The target is an AMP-dependent synthetase/ligase domain-containing protein from Asticcacaulis.

Target sequence (residues carry no prefix): MTIVERLNTAIAQAMQSQQVISQFDLTTADYNELRRLAAIGDLTAAGFDTAHVTFRGYPLHHNVVIGTSMAVTSRGAIFLWNALTEKTTPSGGGLRNSRA

Starting antibody Fv (heavy chain H: and light chain L:, each numbered sequentially): VH: DVQLQESGPSLVKPSQTLSLTCSVTGDSDSGHLWSWIRKFPGNRLEYMGYVVGRNFTRYNPSLKSRISITRDTSKNQYYLDLNSVTTEDTATYYCANNTYNYWGQGTLVTVSA VL: DIVLTQSPATLSVTPGNSVSLSCRASQSIGEDLHWYQQKSHESPRLLIKAVDELVSGIPSRFSGSGSGTDFTLSINSVETEDFGMYFCQQSKRNRVTFGGGTKLEIK

In silico complex, binder last:
């Protein structure tokens, strides 16, 4: 799947699960591919606003420490799957009390 | 502008849990990805893991049985717990945001009997 | 794990001169190579993303190049504020690793 298809899939998944996307965090490879598509005028990248760095209005962040791109949501993350072996669901990690 | 500050004990005994707090001011956006990184004596850096959104975490595999990163959004605080420490865990611990233009000042934690 | 090897370990330079710092990866990482600076008594900061993308607020005398396994950080006309440690970092394969660092010091 192209990076644009994966971005749109994540938006659809968030809508179906009633999650609010606050931003996309993209790997270097995915961010560079999105920029490449936009630079050559590929119409599939029309949702990428290079001036404001958004995709369909959602902020994009080029994240240097992740290995799989994701939509950051109100409940955790929706991963932009590149391969079946990288599937990860948001963990139910506990909230921690203050250490006052 | 975002400011981060690590806090917690400077001395921890072997076999105990090392527990640190990262306090964030100036930006309360819960959508950020927040990381813990440590620097060993001799200037070796190790990425420990991150928390993102409400509850999603990803850990360095070398630490995955011992590490927990959690958050309290009502206090803009992020926490590191590292279980069963040894002297090999002596390091300066940093928290950082997903842009990595904002790092805490770092806190030295010594693990010693 | 992908090992990043930085050379030289220490580089002495007179302010005003230019330098290049090397980072080599044990296997190809494409363009997934980033550079950090850490001055004495300060926290690390990100200088360059993805080989050559200068982070906002970083002086233009910093630049990067390379691909695959061989990468270079260049500093044109080193200033006294540039002395300190430099680290490369990669995140290919969901595993973040750092290079061992290069110390840039006054000659």
């Amino acid at each position: 799947m192209t990076i644009v298809e994966r971005l749109n899939t994540a938006i659809a998944q968030a809508m179906q699960s009633q999650q609010v996307i606050s931003q996309f965090d993209l790997t270097t490879a995915d961010y560079n591919e999105l920029r490449r598509l936009a630079a050559i005028g590929d119409l599939t990248a029309a949702g990428f606003d290079t001036a404001h760095v958004t995709f369909r209005g959602y902020p994009l962040h080029h994240n240097v420490v992740i290995g799989t791109s994701m939509a950051v949501t109100s409940r955790g993350a929706i991963f932009l799957w590149n391969a079946l072996t990288e599937k990860t669901t948001p963990s139910g990690g506990g909230l921690r009390n203050s250490r006052a | 502008d975002v400011q981060l500050q690590e806090s917690g004990p400077s001395l921890v005994k072997p076999s105990q849990t090392l527990s640190l707090t990262c306090s964030v001011t100036g930006d309360s956006d819960s959508g950020h990805l927040w990381s813990w990184i440590r620097k060993f004596p001799g200037n070796r850096l190790e990425y420990m893991g991150y928390v993102v959104g409400r509850n999603f975490t990803r850990y360095n595999p070398s630490l995955k049985s011992r590490i927990s990163i959690t958050r309290d959004t009502s206090k803009n605080q992020y926490y590191l717990d590292l279980n069963s420490v040894t002297t090999e865990d002596t390091a300066t611990y940093y928290c950082a945001n997903n842009t990595y233009n904002y790092w805490g000042q770092g806190t030295l934690v010594t693990v010693s009997a | 794990d992908i090992v990043l090897t930085q050379s030289p370990a220490t580089l002495s330079v007179t302010p005003g001169n230019s330098v290049s710092l090397s980072c080599r990866a044990s296997q190809s990482i494409g363009e997934d190579l980033h550079w950090y600076q850490q001055k004495s008594h300060e926290s690390p900061r990100l200088l360059i993303k993805a080989v050559d993308e200068l982070v906002s607020g970083i002086p233009s005398r910093f630049s990067g190049s390379g691909s695959g396994t061989d990468f270079t950080l260049s500093i044109n006309s080193v200033e006294t504020e540039d002395f300190g440690m430099y680290f490369c970092q990669q995140s290919k394969r969901n595993r973040v690793t750092f290079g061992g660092g290069t110390k840039l010091e006054i000659k």

Every structure and binding effect described here is computed, not measured.

## Step 1: H:R58K

Predicted binding after H:R58K is essentially unchanged. In CDR-H2, H:Arg58 only grazes Phe79, whereas the lysine rests against Leu95 in a shifted pose, and L:Asn94 loses its hydrogen bonds to Thr68. Gain and loss may cancel. The starting design remains the template, the best design so far, on which each replacement is made.

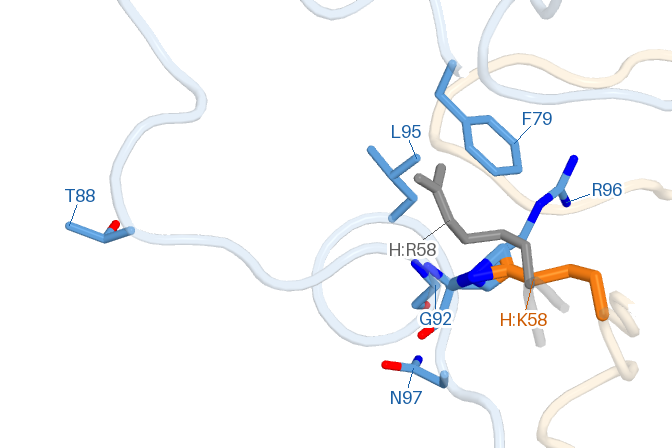
H:R58K near Phe79 and Leu95, with the old side chain gray, the new one orange and target residues blue. Here and below, any dashes link polar atoms that lie close in one sampled model; the text goes by what most predictions agree on, which may be fewer bonds.

## Step 2: L:A50R

The L:A50R variant is predicted to bind less tightly than the template and is set aside. The CDR-L2 alanine scarcely reaches Thr28, Asn32 and His62; arginine packs against all three and hydrogen-bonds to Asn32. It also brings positive charge close to Arg35, and that repulsion probably outweighs the added contact.

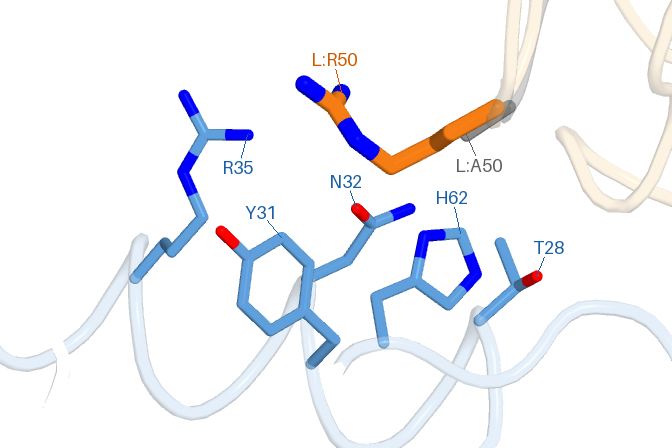
L:A50R with Thr28, Asn32, Arg35 and His62.

## Step 3: H:V52N

With H:V52N, the binder is expected to engage the target less readily. The CDR-H2 valine lies against Met70 and Val72. Asparagine trades this packing for a hydrogen bond to the Gly76 backbone, and the pose shifts, costing light-chain contacts with His62 and Val64. The patch appears to prefer a nonpolar partner, and valine stays.

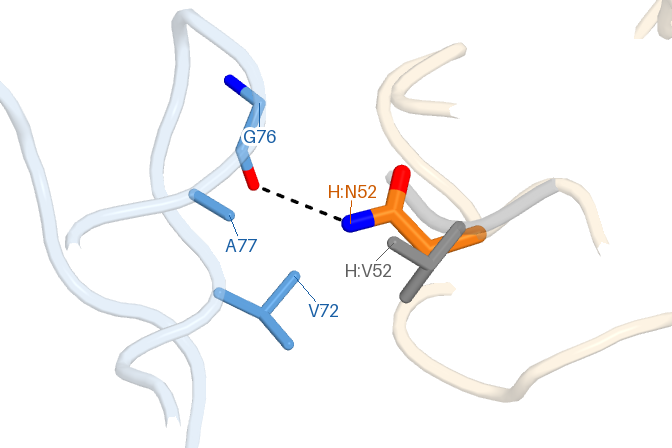
H:V52N near Val72 and Gly76, with the old binder laid onto the new pose.

## Step 4: H:F56T

Modelled binding improves after H:F56T, and this variant becomes the template. In CDR-H2, H:Phe56 leans on Phe79 and Pro90. Threonine fits against Gly76, Ala77 and Phe79 and hydrogen-bonds to the Ala77 backbone. As the pose adjusts, H:Arg54 forms main-chain hydrogen bonds with Ser74 and Arg75, although contacts with Gln23 and His61 are lost. The smaller residue seems to let the loop settle closer.

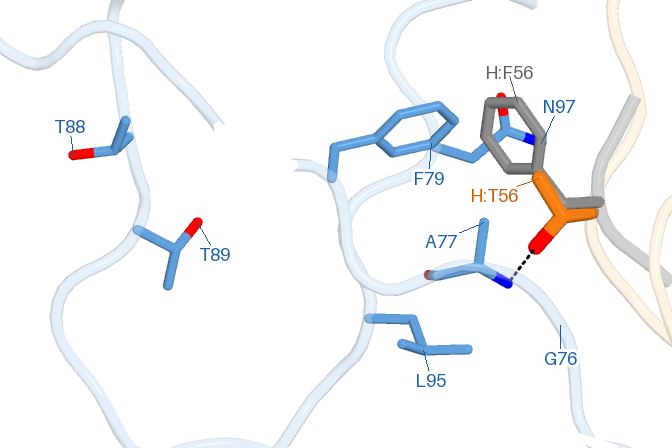
H:F56T with Gly76, Ala77 and Phe79.

## Step 5: L:D32T, L:K49D and L:S91K

The variant combining L:D32T, L:K49D and L:S91K is predicted to bind far less tightly and is discarded. In the template, L:Asp32 brushes Thr28, L:Lys49 holds His62 and Val64, and L:Ser91 bonds to the Val64 backbone while touching Val65. The variant cannot be placed reliably on the target, so its contacts are unknown and no single replacement can be blamed.

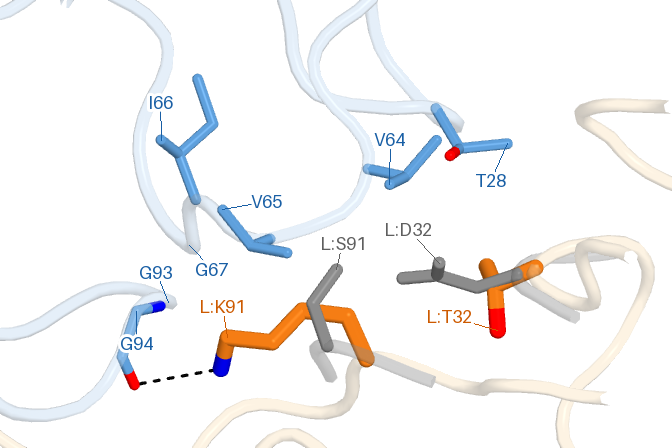
L:S91K and L:D32T with Thr28, Val64 and Val65.

## Step 6: L:E31D

Carrying L:E31D, the binder is expected to bind much as before, so the template stands. The shorter CDR-L1 side chain loses its hydrogen bond to Asn32, while L:Asp32 gains one to Thr28 and H:Thr99 meets His61. Either the Asn32 bond contributes little or these gains offset it.

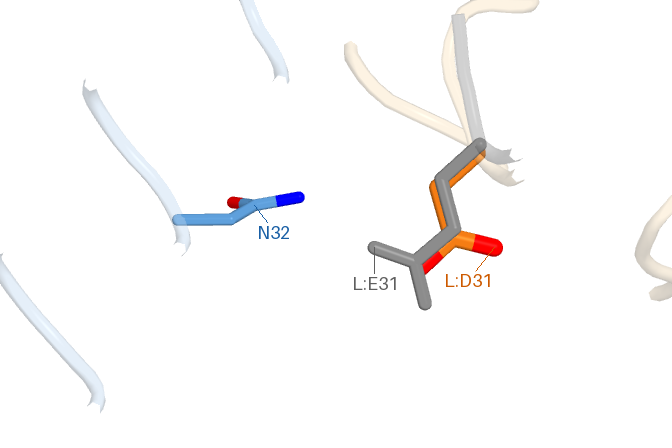
L:E31D beside Asn32.

## Step 7: H:R58Y

Computed binding after H:R58Y is about the same, and arginine is retained. H:Arg58 now skims Asn97 and Ser98, and tyrosine skims only Asn97. Elsewhere, CDR-H3 exchanges some contacts for others. Together with the earlier lysine, this suggests a tolerant position where positive charge is optional.

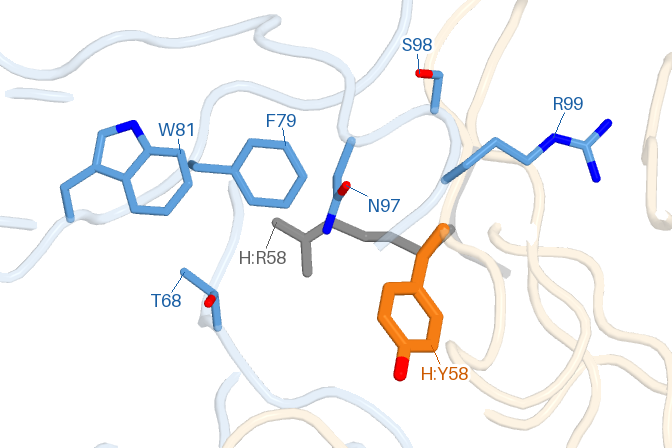
H:R58Y with Phe79, Asn97 and Ser98.

## Step 8: L:K49Y

The L:K49Y variant is modelled as binding less tightly than the template and is dropped. This framework lysine hydrogen-bonds to the His62 backbone and lies along His62 and Val64. Tyrosine keeps only the His62 packing, and H:Tyr100 comes away from Val65. The rigid ring may be unable to follow the surface toward Val64.

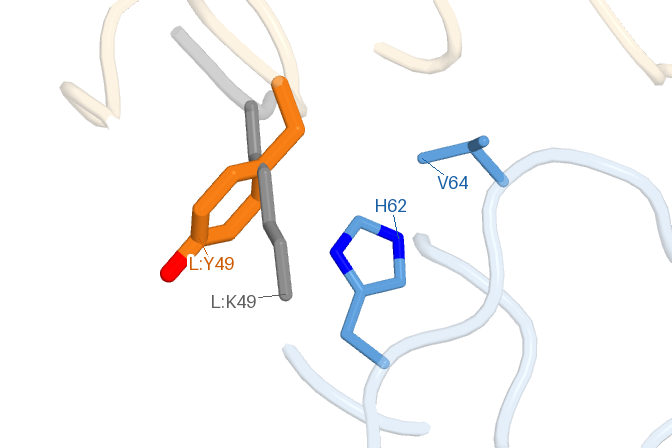
L:K49Y with His62 and Val64.

## Step 9: H:S35G, H:T56D and L:S91R

With H:S35G, H:T56D and L:S91R, the binder is predicted to bind about as readily as before, and none is kept. H:Gly35 gives up a faint contact with Val65. H:Asp56 loses threonine's packing but preserves the Ala77 backbone bond. L:Arg91 loses serine's bond to Val64 and lies across Val65 and Ile66. Opposing effects could be hidden within the combination.

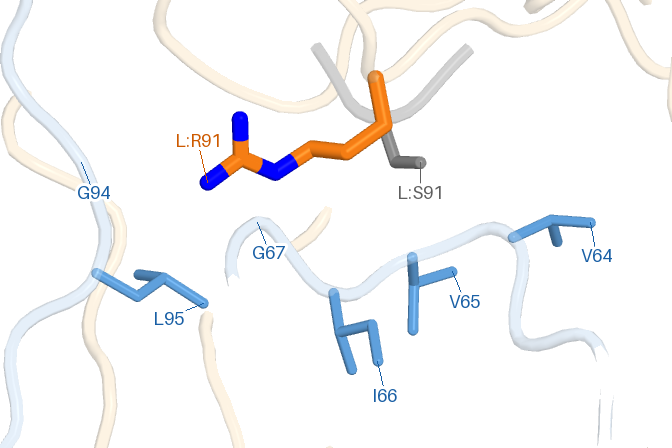
L:S91R with Val64, Val65 and Ile66.

## Step 10: L:K49R

Predicted binding after L:K49R holds level, leaving the template as it is. Arginine lacks the hydrogen bond to the His62 backbone but, unlike tyrosine, still packs against both His62 and Val64. The Val64 contact therefore looks more important than the bond.

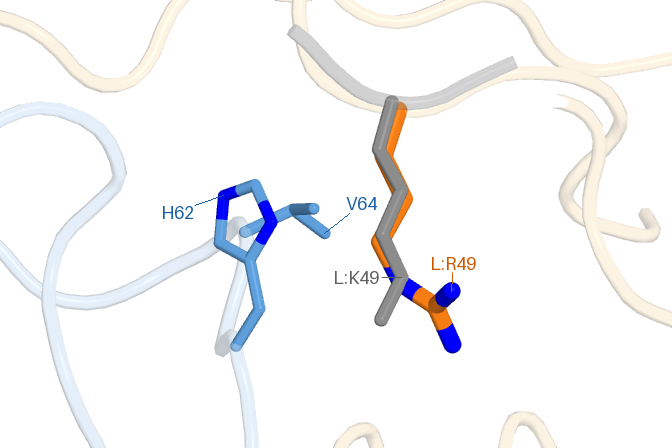
L:K49R with His62 and Val64.

## Step 11: H:R54V

The H:R54V variant is expected to bind about as tightly as the template and is not adopted. In CDR-H2, H:Arg54 lies against Arg75 despite their like charges. Valine removes both the packing and the likely repulsion, while the main-chain bonds to Ser74 and Arg75 persist. Side-chain identity seems secondary here.

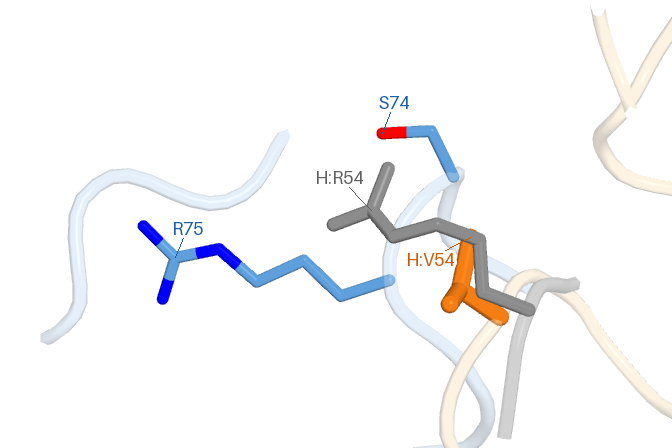
H:R54V with Ser74 and Arg75.

## Step 12: H:Y50E, H:N98S and L:A50G

Given H:Y50E, H:N98S and L:A50G, the binder is predicted to bind far less readily, and the template is kept. Glutamate forfeits the packing of H:Tyr50 against Ile66 and Met70. H:Ser98 gains a backbone hydrogen bond with Asn63, and L:Gly50 remains as marginal as alanine. The pose moves, breaking CDR-H2's main-chain bonds to Ser74 and Arg75. Charge on a hydrophobic patch is a plausible cause, but this step does not isolate it.

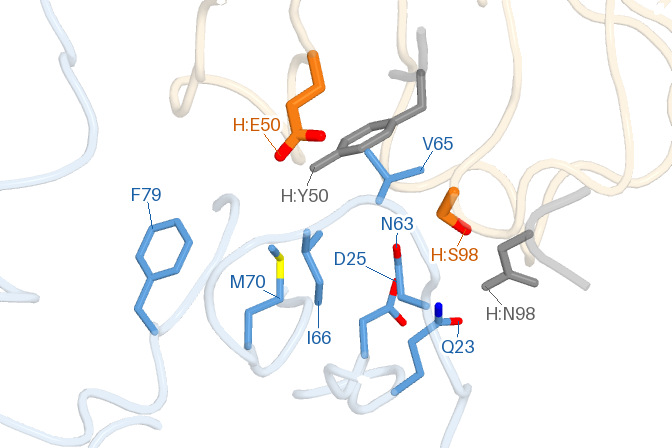
H:N98S and H:Y50E with Asn63, Ile66 and Met70.

## Step 13: H:Y50K

Modelled binding after H:Y50K is greatly reduced, so tyrosine stays. Lysine bonds to the Val65 backbone but abandons Ile66 and Met70. In the shifted pose, H:Tyr47 leaves Val65, and H:Val52 leaves Val72 and Gly76. This replacement alone is enough for a large predicted loss, suggesting that the aromatic ring anchors the surrounding nonpolar contacts.

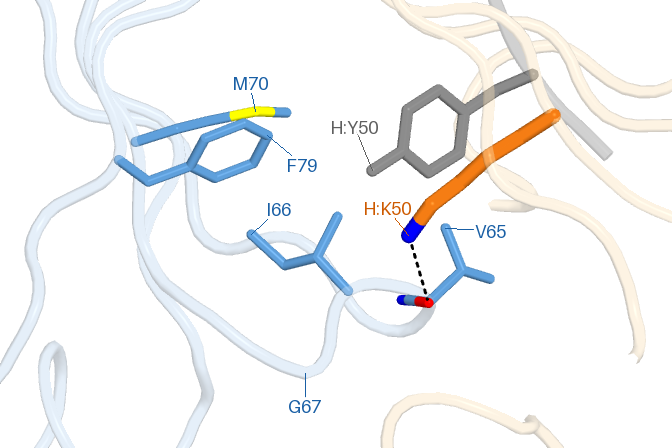
H:Y50K with Val65, Ile66 and Met70.

## Step 14: L:S91G

The L:S91G variant is computed to bind about as tightly as the template and is not carried forward. Glycine in CDR-L3 loses the Val64 backbone bond and the Val65 packing, while contacts appear elsewhere with His61 and Thr28. Although well placed, the serine side chain appears dispensable.

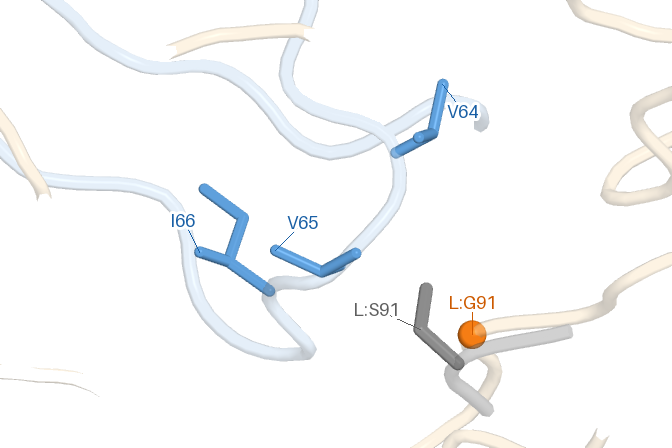
L:S91G with Val64, Val65 and Ile66.

## Step 15: H:H32F, H:N55R and H:Y100Q

With H:H32F, H:N55R and H:Y100Q, the binder is expected to bind much as before, and the template is unchanged. H:Phe32 touches Val72 more lightly than histidine does. H:Arg55 keeps the main-chain bond to Arg75 but sets a like charge beside it. H:Gln100 retains Val65 and releases Val64. Together these modest losses seem tolerable.

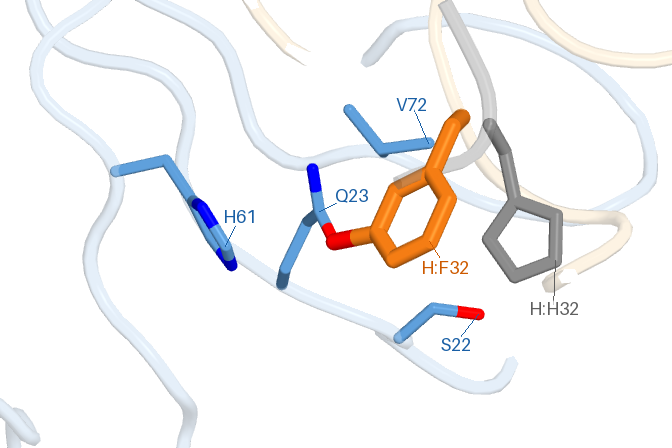
H:H32F with Gln23 and Val72.

## Step 16: L:K49T

Computed binding after L:K49T is essentially unchanged, and lysine remains. Threonine lets go of His62 but still meets Val64 in a shifted pose. Among the single replacements here, those that keep the Val64 contact are tolerated, which suggests that it matters more than length or positive charge.

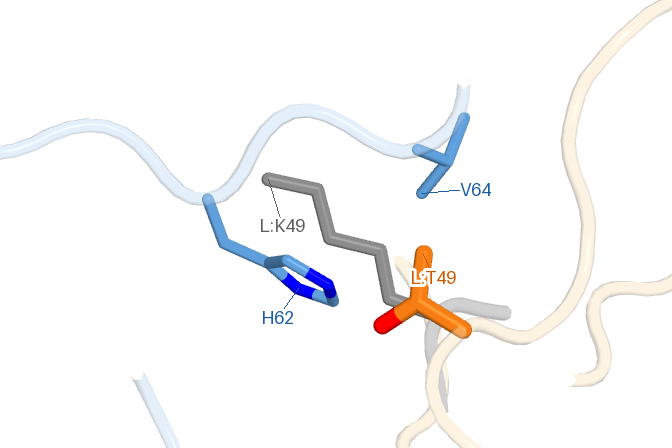
L:K49T with His62 and Val64.

## Step 17: H:G31A, H:Y100K and L:V55L

The variant combining H:G31A, H:Y100K and L:V55L is predicted to bind more tightly and becomes the template. Positions H:31 and L:55 make no lasting target contact before or after. In CDR-H3, H:Lys100 gives up tyrosine's packing against Val64 and Val65 and only brushes His61, while H:Asn98 meets Val65 and H:Thr99 bonds to the Val64 backbone. L:Asp32 gains a bond to Thr28, and the main-chain bonds to Arg75 disappear. A better-seated CDR-H3 may explain the gain, but no replacement can be credited alone.

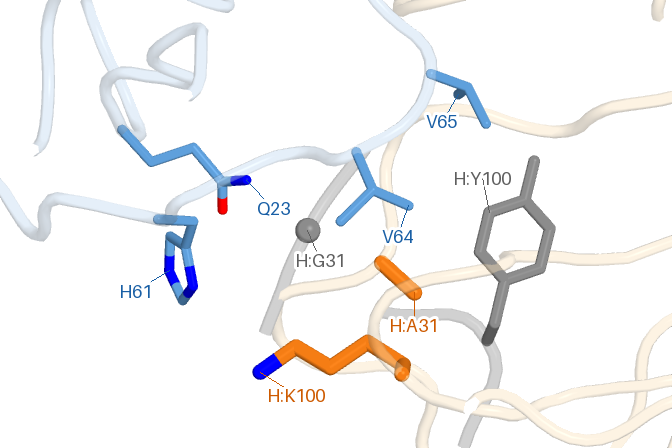
H:Y100K and H:G31A with Gln23, His61, Val64 and Val65.

## Step 18: H:Y59F

Carrying H:Y59F, the binder is expected to bind as before, and tyrosine is kept. The pose shifts, and this CDR-H2 residue exchanges a glancing contact with Ser98 for one with Gly94. Its hydroxyl apparently contributes little.

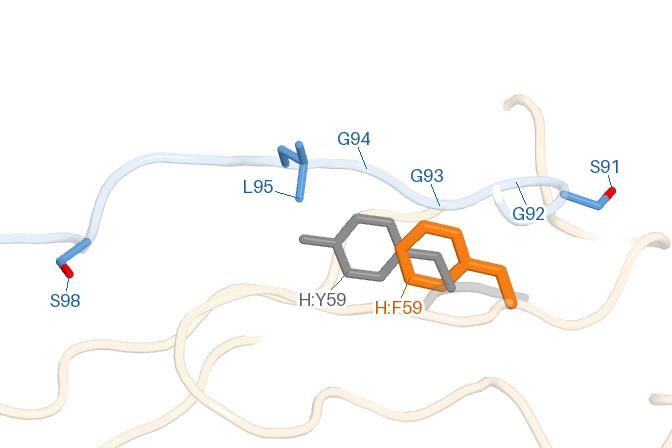
H:Y59F with Gly94 and Ser98.

## The resulting design

The best design comes from step 17. It carries H:G31A, H:F56T, H:Y100K and L:V55L, and is predicted to bind better than the start, with a confidently modelled interface.

Final sequence: VH: DVQLQESGPSLVKPSQTLSLTCSVTGDSDSAHLWSWIRKFPGNRLEYMGYVVGRNTTRYNPSLKSRISITRDTSKNQYYLDLNSVTTEDTATYYCANNTKNYWGQGTLVTVSA VL: DIVLTQSPATLSVTPGNSVSLSCRASQSIGEDLHWYQQKSHESPRLLIKAVDELLSGIPSRFSGSGSGTDFTLSINSVETEDFGMYFCQQSKRNRVTFGGGTKLEIK

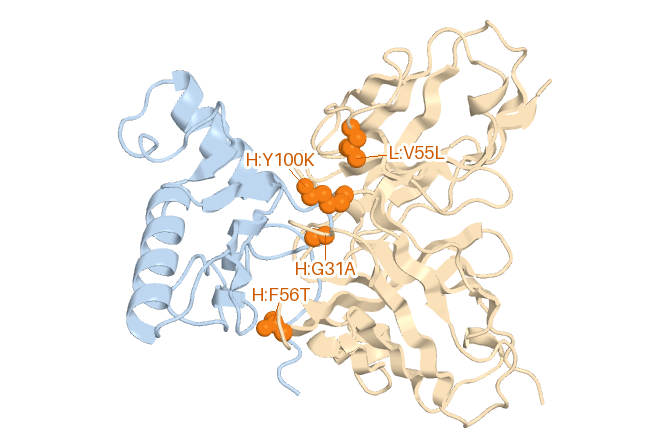
The final complex, with the target pale blue, the binder pale orange and side chains that differ from the start as orange spheres.

The predictions favor a binder that covers the target's nonpolar Val64, Val65, Ile66, Met70 and Val72. That means an aromatic ring at H:50, a hydrophobic residue at H:52, and a side chain at L:49 that reaches Val64, as lysine, arginine and threonine do. H:Tyr47, L:His34, L:Leu46 and L:Val96 complete this cover, though they are untested. Around it, hydrogen bonds to the target backbone accompany both gains: to Ala77 from a small polar residue at H:56, and to Val64 from H:Thr99. Positions H:54, H:58, H:59, L:31 and L:91 tolerate the single replacements tried.

The predictions disfavor charge at H:50, a polar amide at H:52, tyrosine at L:49, and arginine at L:50, close to Arg35, which already pairs with L:Glu53. At H:50 and H:52, a new hydrogen bond does not repay the loss of hydrophobic packing.